Interviewer: What surface does the binder cover on this target, a DUF2508 family protein from Bacillota?

Designer: A mostly helical face and an adjoining loop, where aromatic and aliphatic side chains lie among charged ones. The minibinder lays two helices against it.

Interviewer: The target sequence is MDARLEENLKAVLAKAATLAAGFFEPPRTALPVTDLYTAVEEAKADWVAARQYFETVTDPDLIDFAIFNLEAAERRYTYLLKQARACGGTG

The starting binder is MSSRASRRARREVYRREIRKAFREITKIYPPPPPDSFSSPQEAIDYELDVMEIRRKAKREVFAALAKLL

Computed backbone of the complex, before any changes:
């Protein structure tokens, strides 16, 4: 497990969100760039929580739920990362 | 062997193997891991590469272990 990668990504995303946060407006129907970085951070937190739950659950009937929950959180996080990449202009 | 006991045994194997496989998958990092990123775009690109490689590996694990259920 590489904490340096996670810390570097967190620091970069936090800095970008801070630069944009002073003029943040609520989204109407689509996420502007500042909301998108916030959504990325929230999705990462959800993914970390789902992973922690998966690692601690012991009831075999809840393991299947934990797996699906983890995979859903990971896919949402990945989707939002792709949106953040596109909005940054790398195309 | 009872079908209830057999299903529980298969679920226990599935749970154990999934956890083992996911632990191995979290060790996958595309080379080279950077010490720091020069832009948010570089960080996002790297994280996406890592997540996509892991997702592909997880799909293979799910497919291989689905036979246990």
């Amino acid at each position: 497990m590489d904490a340096r990668l996670e810390e570097n990504l967190k620091a970069v995303l936090a800095k970008a969100a801070t630069l944009a946060a002073g003029f943040f407006e609520p989204p109407r129907t689509a996420l502007p760039v500042t909301d998108l970085y916030t959504a990325v951070e929230e999705a990462k937190a959800d993914w970390v929580a789902a992973r922690q739950y998966f690692e601690t659950v012991t009831d075999p009937d809840l393991i299947d739920f934990a797996i699906f929950n983890l995979e859903a959180a990971e896919r949402r996080y990945t989707y939002l990362l792709k949106q953040a990449r596109a909005c940054g202009g790398t195309g | 062997m009872s079908s209830r006991a057999s299903r529980r045994a298969r679920r226990e194997v599935y749970r154990r193997e999934i956890r083992k496989a996911f632990r191995e998958i979290t060790k996958i990092y595309p080379p080279p891991p950077p010490d720091s990123f020069s832009s948010p775009q570089e960080a996002i690109d790297y994280e996406l590469d890592v997540m996509e490689i892991r997702r592909k590996a997880k799909r293979e694990v799910f497919a291989a272990l689905a036979k246990l259920l």

How much here is measured?

Designer: Nothing: every structure and binding outcome is a computed prediction, untested by experiment. Each step mutates the binder and is compared with the running best, initially the starting design.

Interviewer: True or false: K27R with Y46S would outperform the starting design.

Designer: False, it is predicted to underperform, and no reliable bound arrangement emerges. In helix 2, binder Tyr46 rests against target Leu5, while Lys27 in helix 1 has no stable partner. Losing the aromatic ring may be the cost, but the mutations aren't separated.

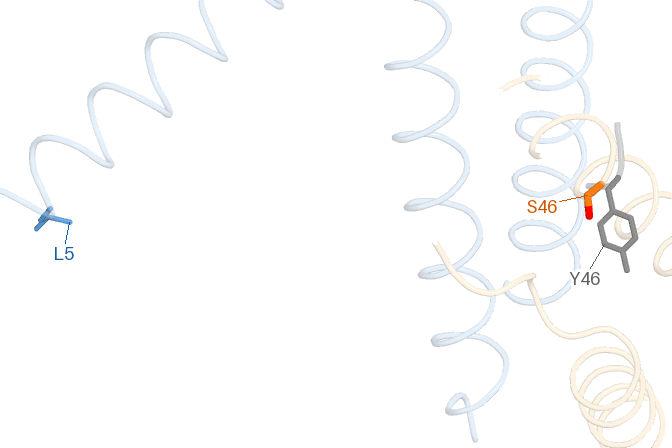
Y46S near target Leu5, with the old side chain gray, the new one orange and target residues blue. Each close-up shows one of several predicted models, with close polar atoms joined by dashes; the discussion ignores those that don't recur across predictions.

Interviewer: In which direction does R19A with I44W push binding?

Designer: Downward in the prediction, again with no trustworthy placement. Binder Arg19 hydrogen-bonds to the target backbone at Phe54 and Val57, which alanine cannot do. Binder Ile44 nestles against target Leu81, Ala84 and Arg85, where tryptophan may be too bulky. Either could be responsible.

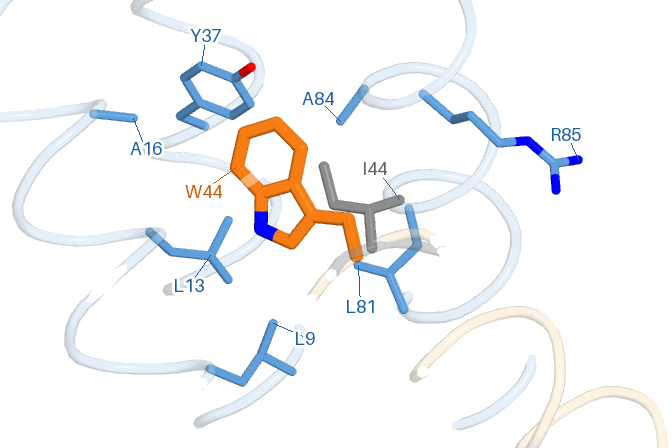
I44W laid onto the earlier pose, with target residues including Leu81, Ala84 and Arg85.

Interviewer: Is E42A with R54Q worth synthesizing for tighter binding?

Designer: Likely yes: predicted binding improves, and this becomes the running best. Neither helix 2 position holds a steady contact beforehand. Afterward, binder Gln54 brushes target Trp47, Ala42 stays free, and binder Glu47 gains a salt bridge to target Lys44. That bridge may help, but I can't credit either mutation alone.

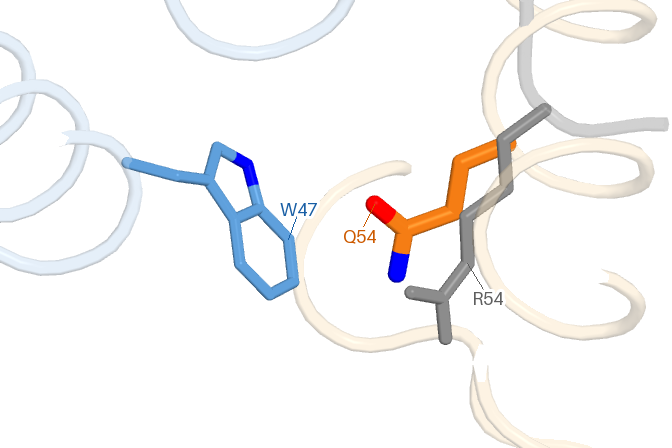
R54Q beside target Trp47.

Interviewer: True or false: F62I would beat the running best.

Designer: True, by prediction, so it is carried forward. Late in helix 2, binder Phe62 only grazes target Glu71, and isoleucine grazes both Ile67 and Glu71. The Glu47 bridge goes, but binder Arg8 now meets target Pro60, and Arg8 and Arg11 pair with target Asp61. Perhaps the smaller side chain lets helix 1 settle there.

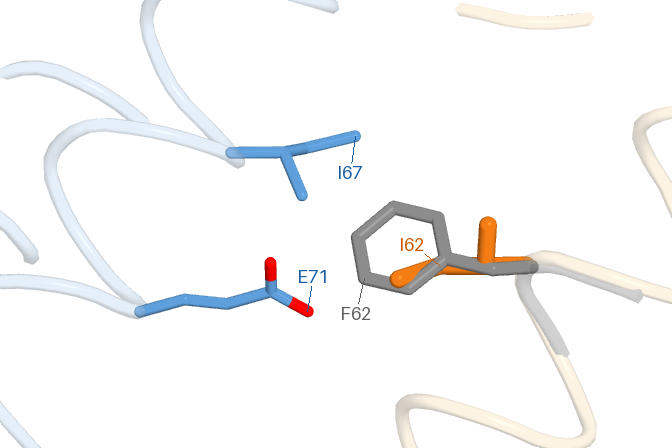
F62I near target Ile67 and Glu71, with the old binder laid onto the new pose.

Interviewer: Which way does L48A move binding?

Designer: Sharply downward, as modelled. Binder Leu48 in helix 2 lies against target Thr78, Leu81 and Lys82, whereas alanine just skims Leu81 and Arg85. The binder shifts and loses those contacts at target Pro60 and Asp61. A methyl group probably leaves too much space unfilled.

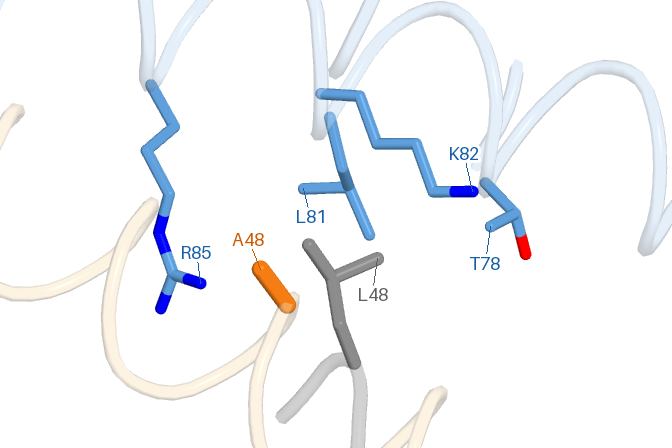
L48A with target Thr78, Leu81, Lys82 and Arg85.

Interviewer: Would I44V be worth making?

Designer: No, it is expected to bind worse. Valine keeps the contacts with target Leu81 and Arg85 but no longer reaches Ala84. It is just one carbon shorter, which suggests that this spot rewards a close fit.

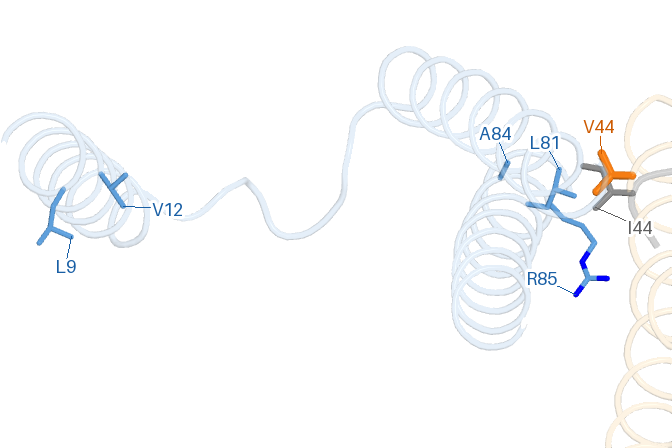
I44V with target residues including Leu81, Ala84 and Arg85.

Interviewer: True or false: R11K with R15L would come out ahead.

Designer: False, the prediction is roughly a tie, so the running best stands. In helix 1, binder Lys11 keeps the bridge to target Asp61 but gives up arginine's Asp64 bridge and backbone hydrogen bond to Pro60. Leu15 keeps target Ile63 and loses Thr58. Binder Lys11 and Glu12 now lean on Pro60, which may compensate.

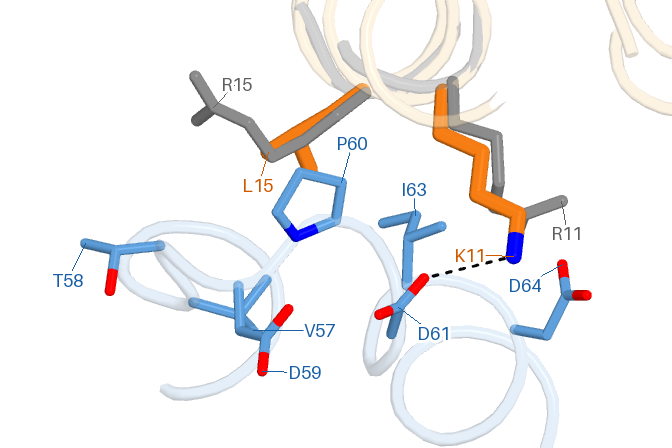
R11K and R15L with target residues including Pro60, Asp61, Ile63 and Asp64.

Interviewer: Where does R19I with K58L take binding?

Designer: Steeply down in the model, with a shifted pose. Binder Ile19 still touches target Phe54 but cannot make arginine's hydrogen bonds to the backbone of Phe54, Glu55 and Val57. In helix 2, Leu58 trades a salt bridge with target Glu74 for contact with Leu70 and Glu71. Both polar losses could matter.

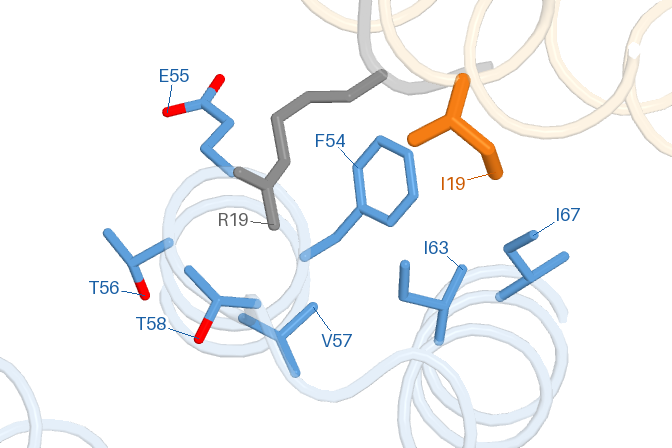
R19I with target residues including Phe54, Glu55 and Val57.

Interviewer: Is E12D with L48Y a candidate for synthesis?

Designer: No, its predicted binding is weaker. Binder Asp12 loses glutamate's light touch on target Pro60. Tyr48 keeps leucine's partners and adds target Arg85, yet the binder shifts and its bridges to target Asp61 break. The larger ring may displace it, though the aspartate could contribute.

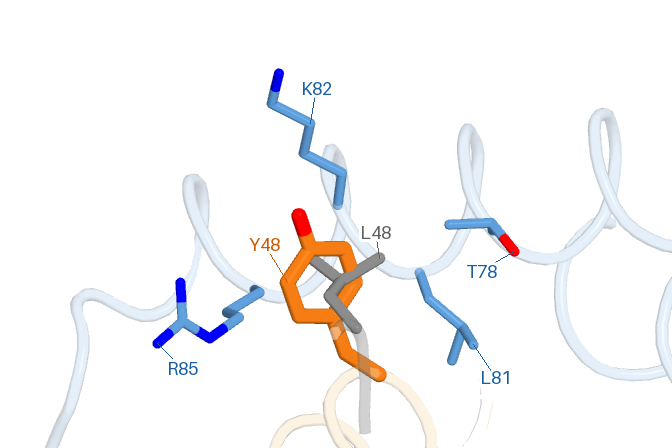
L48Y with target Thr78, Leu81, Lys82 and Arg85.

Interviewer: True or false: I18V with D45Q would outperform the running best.

Designer: False, it is predicted to fall far behind. In helix 1, binder Ile18 sits against target Phe54, Ile63 and Ile67, while valine only brushes Phe54 and Ile67. In helix 2, Gln45 reduces aspartate's salt bridge with target Arg85 to a hydrogen bond. The pose moves, plausibly because both helices lose some grip.

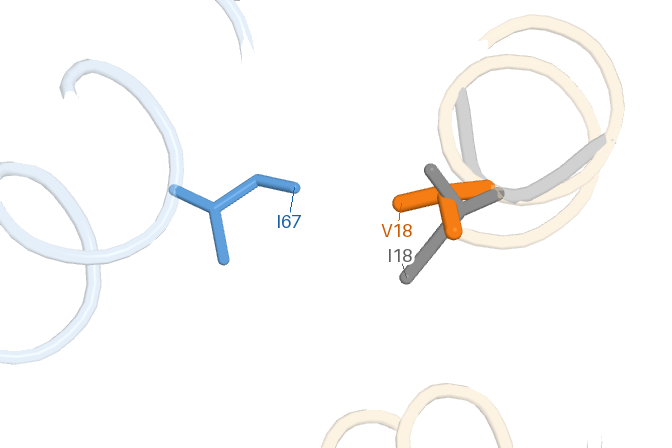
I18V near target Ile67, with the old binder laid onto the new pose.

Interviewer: In which direction does R19K with L48R push binding?

Designer: Far downward, the prediction says. Binder Lys19 stays positive and still bonds to the backbone of target Val57, but not that of Phe54 or Glu55. Arg48 loses target Thr78 and brings positive charge beside Lys82. The binder shifts, and either the poorer hydrogen bonding or charge repulsion might explain it.

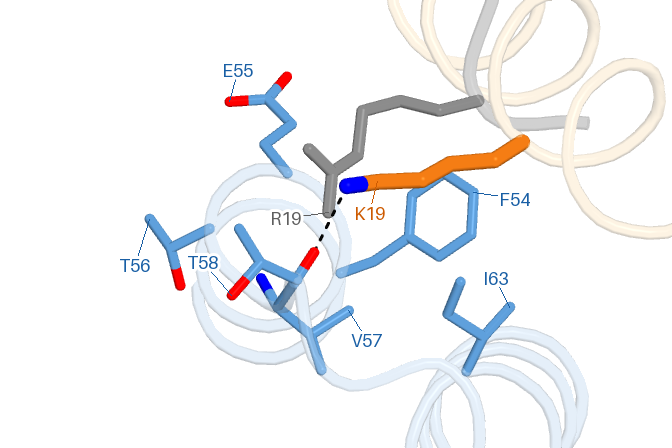
R19K with target residues including Phe54, Glu55 and Val57.

Interviewer: Is D45I worth synthesizing?

Designer: No, it probably binds worse, going by the model. The salt bridge to target Arg85 disappears, isoleucine finds no lasting partner, and the pose shifts. This mutation comes alone, so it supports keeping an acid opposite that arginine.

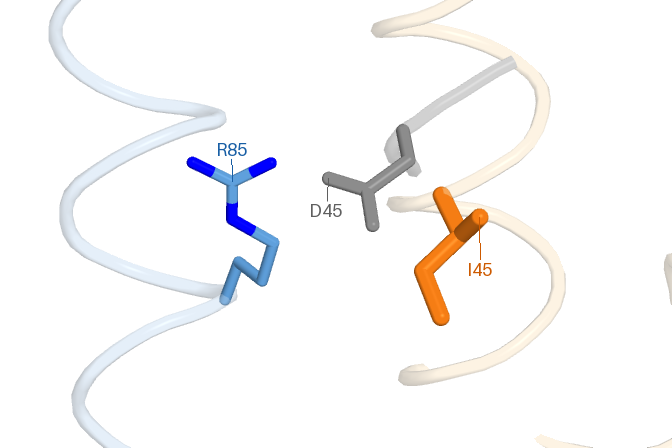
D45I beside target Arg85.

Interviewer: True or false: A43Q would improve on the running best.

Designer: False, it is computed to underperform. Neither alanine nor glutamine at this helix 2 position touches the target steadily, yet the binder adopts a different pose. The contacts don't explain why.

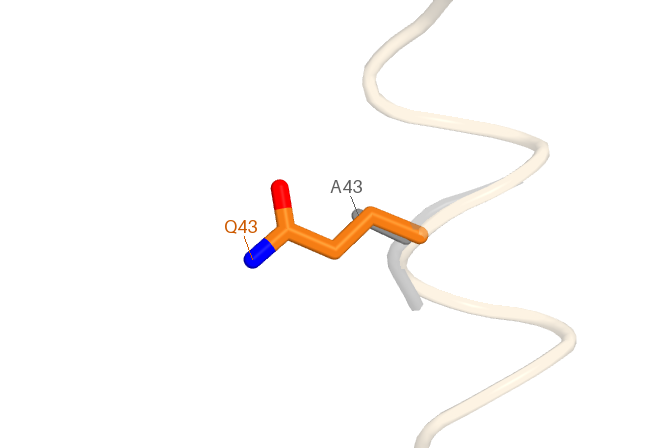
A43Q, with the old binder laid onto the new pose and no target residue close enough to draw.

Interviewer: What does E12L with R15M do to binding?

Designer: It pushes predicted binding upward, giving a new running best. Binder Leu12 rests on target Pro60, which glutamate only grazed. Met15 keeps arginine's contacts with target Thr58 and Ile63 and adds Pro60. Binder Arg7 also replaces Arg11 as the partner of target Asp61. Nonpolar cover for the proline ring likely helps, though the credit belongs to the pair.

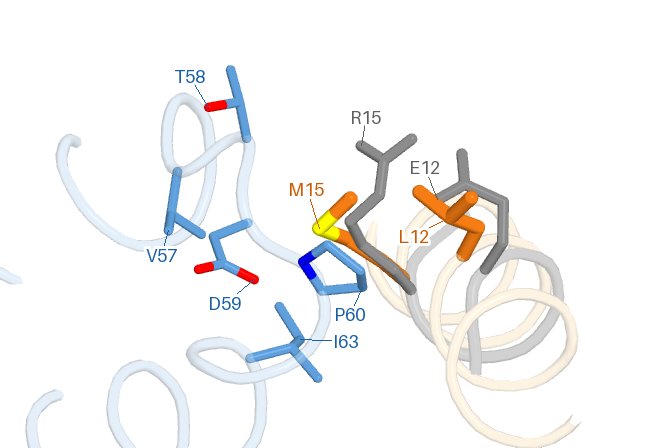
E12L and R15M with target residues including Thr58, Pro60 and Ile63.

Interviewer: Would you synthesize K58Y for tighter binding?

Designer: No, it is predicted to bind much worse. Tyrosine exchanges the salt bridge to target Glu74 for contact with Leu70, while binder Phe22 loses Leu70 and binder Met51 loses target Thr78. As with leucine here, nonpolar contact seems a poor substitute for the charge pair.

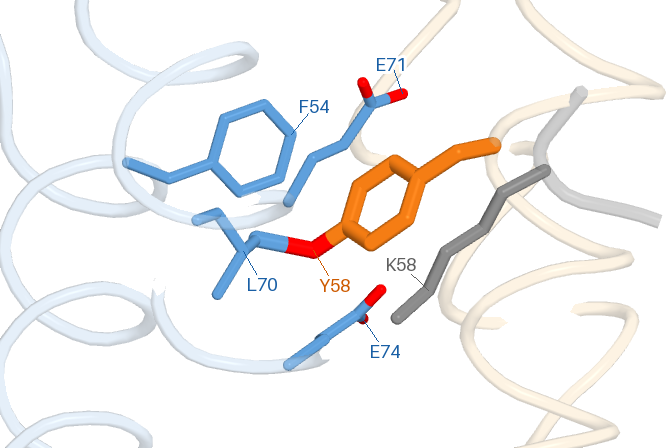
K58Y with target Phe54, Leu70, Glu71 and Glu74.

Interviewer: True or false: D45L with E47P would beat the running best.

Designer: False, modelled binding weakens and the pose shifts. Binder Leu45 forfeits the bridge to target Arg85. Pro47 loses glutamate's hydrogen bond to target Tyr77 and its contact with Tyr77 and Leu81. Proline may also distort helix 2, but its share isn't isolated.

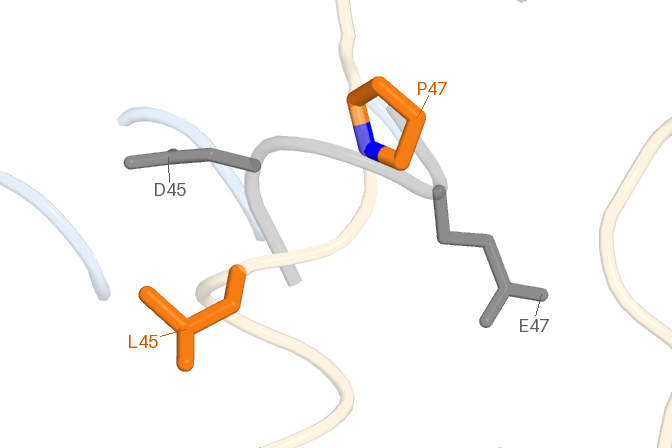
D45L and E47P, with the old binder laid onto the new pose and no target residue close enough to draw.

Interviewer: Which way does R8K push binding?

Designer: Nowhere much; the prediction stays about level, and Arg8 is retained. Lysine gives up arginine's contact with target Pro60. That contact seems dispensable here, perhaps because binder Leu12 and Met15 also cover the ring.

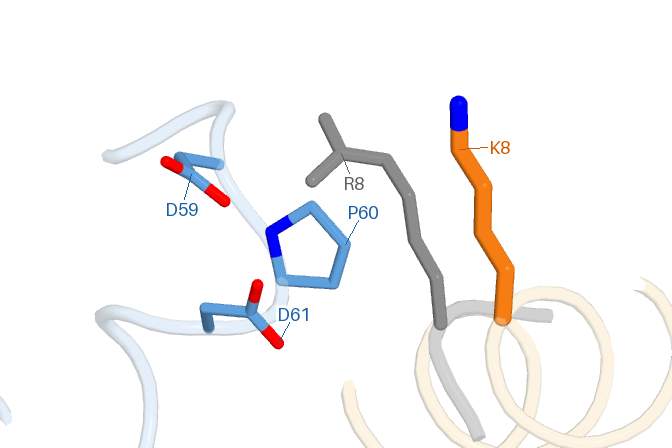
R8K with target Asp59, Pro60 and Asp61.

Interviewer: Is L12I with Y14S worth making?

Designer: No, expected binding is far weaker. Binder Ile12 only skims target Pro60, and Ser14 loses tyrosine's hold on target Ile63 and Ile67. The bridges from binder Arg7 and Arg11 to target Asp61 and Asp64 go too. Together the mutations probably loosen this end of helix 1.

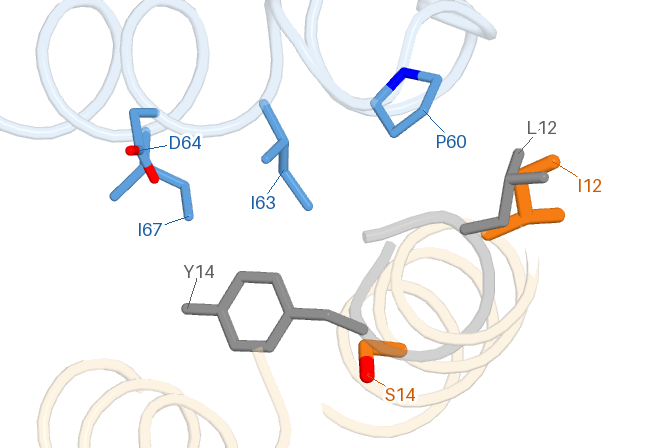
L12I and Y14S with target Pro60, Ile63, Asp64 and Ile67.

Interviewer: True or false: T26E would outperform the running best.

Designer: True in the prediction, and it is kept. Late in helix 1, binder Thr26 hardly reaches target Arg51, whereas the longer, negative glutamate forms a salt bridge with it. That apparently outweighs binder Arg19 losing its side-on contact with target Val57.

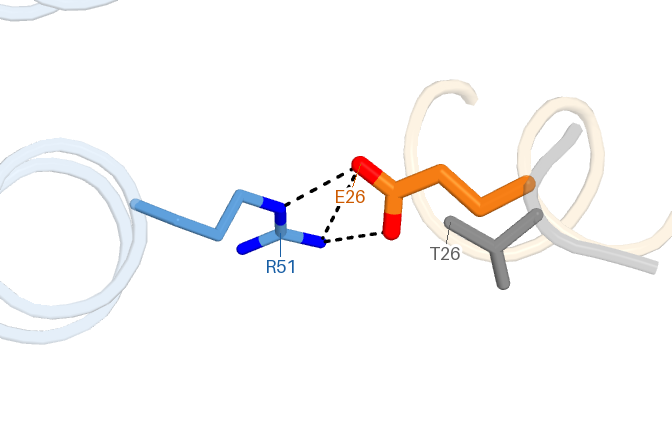
T26E beside target Arg51.

Interviewer: Which design is best overall?

Designer: That one, carrying E12L, R15M, T26E, E42A, R54Q and F62I. It is predicted to bind far better than the start, with a confidently modelled interface.

Its sequence is MSSRASRRARRLVYMREIRKAFREIEKIYPPPPPDSFSSPQAAIDYELDVMEIQRKAKREVIAALAKLL

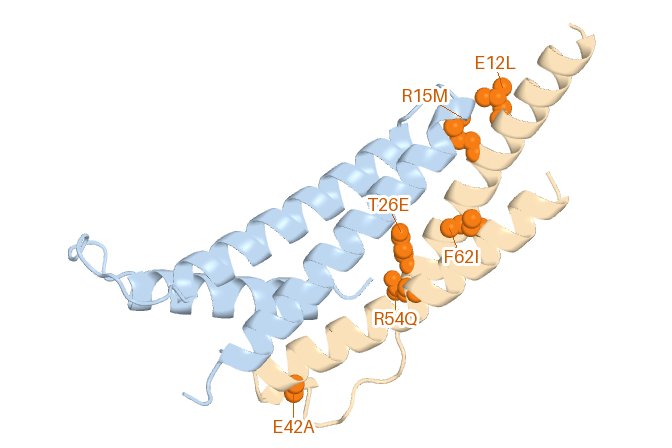
The final complex, with the target pale blue, the binder pale orange and side chains that differ from the start as orange spheres.

Interviewer: So what does this target want from a binder?

Designer: The predictions favor well-fitted nonpolar side chains flanked by matched charges. On helix 1, binder Leu12 and Met15 cover target Pro60, while Tyr14, Ile18 and Phe22 cover the patch formed by target Phe54, Ile63, Ile67 and Leu70. On helix 2, binder Ile44 and Leu48 fit around target Leu81, Met51 lies by target Trp47 and Tyr77, and isoleucine is preferred to phenylalanine at binder position 62.

For charges, they favor binder Glu26 opposite target Arg51, Asp45 opposite target Arg85, Lys58 opposite target Glu74, and positive side chains near target Asp61 and Asp64. Binder Arg19 and Glu47 look worth keeping for their hydrogen bonds to the target's backbone and Tyr77 respectively, though each changes only alongside another mutation.

They disfavor shrinking binder Ile44 or Leu48, and less certainly enlarging them. They also disfavor trading the salt bridges at binder positions 45 and 58 for uncharged bulk, or assuming that a position without contacts, such as binder Ala43, is free to change.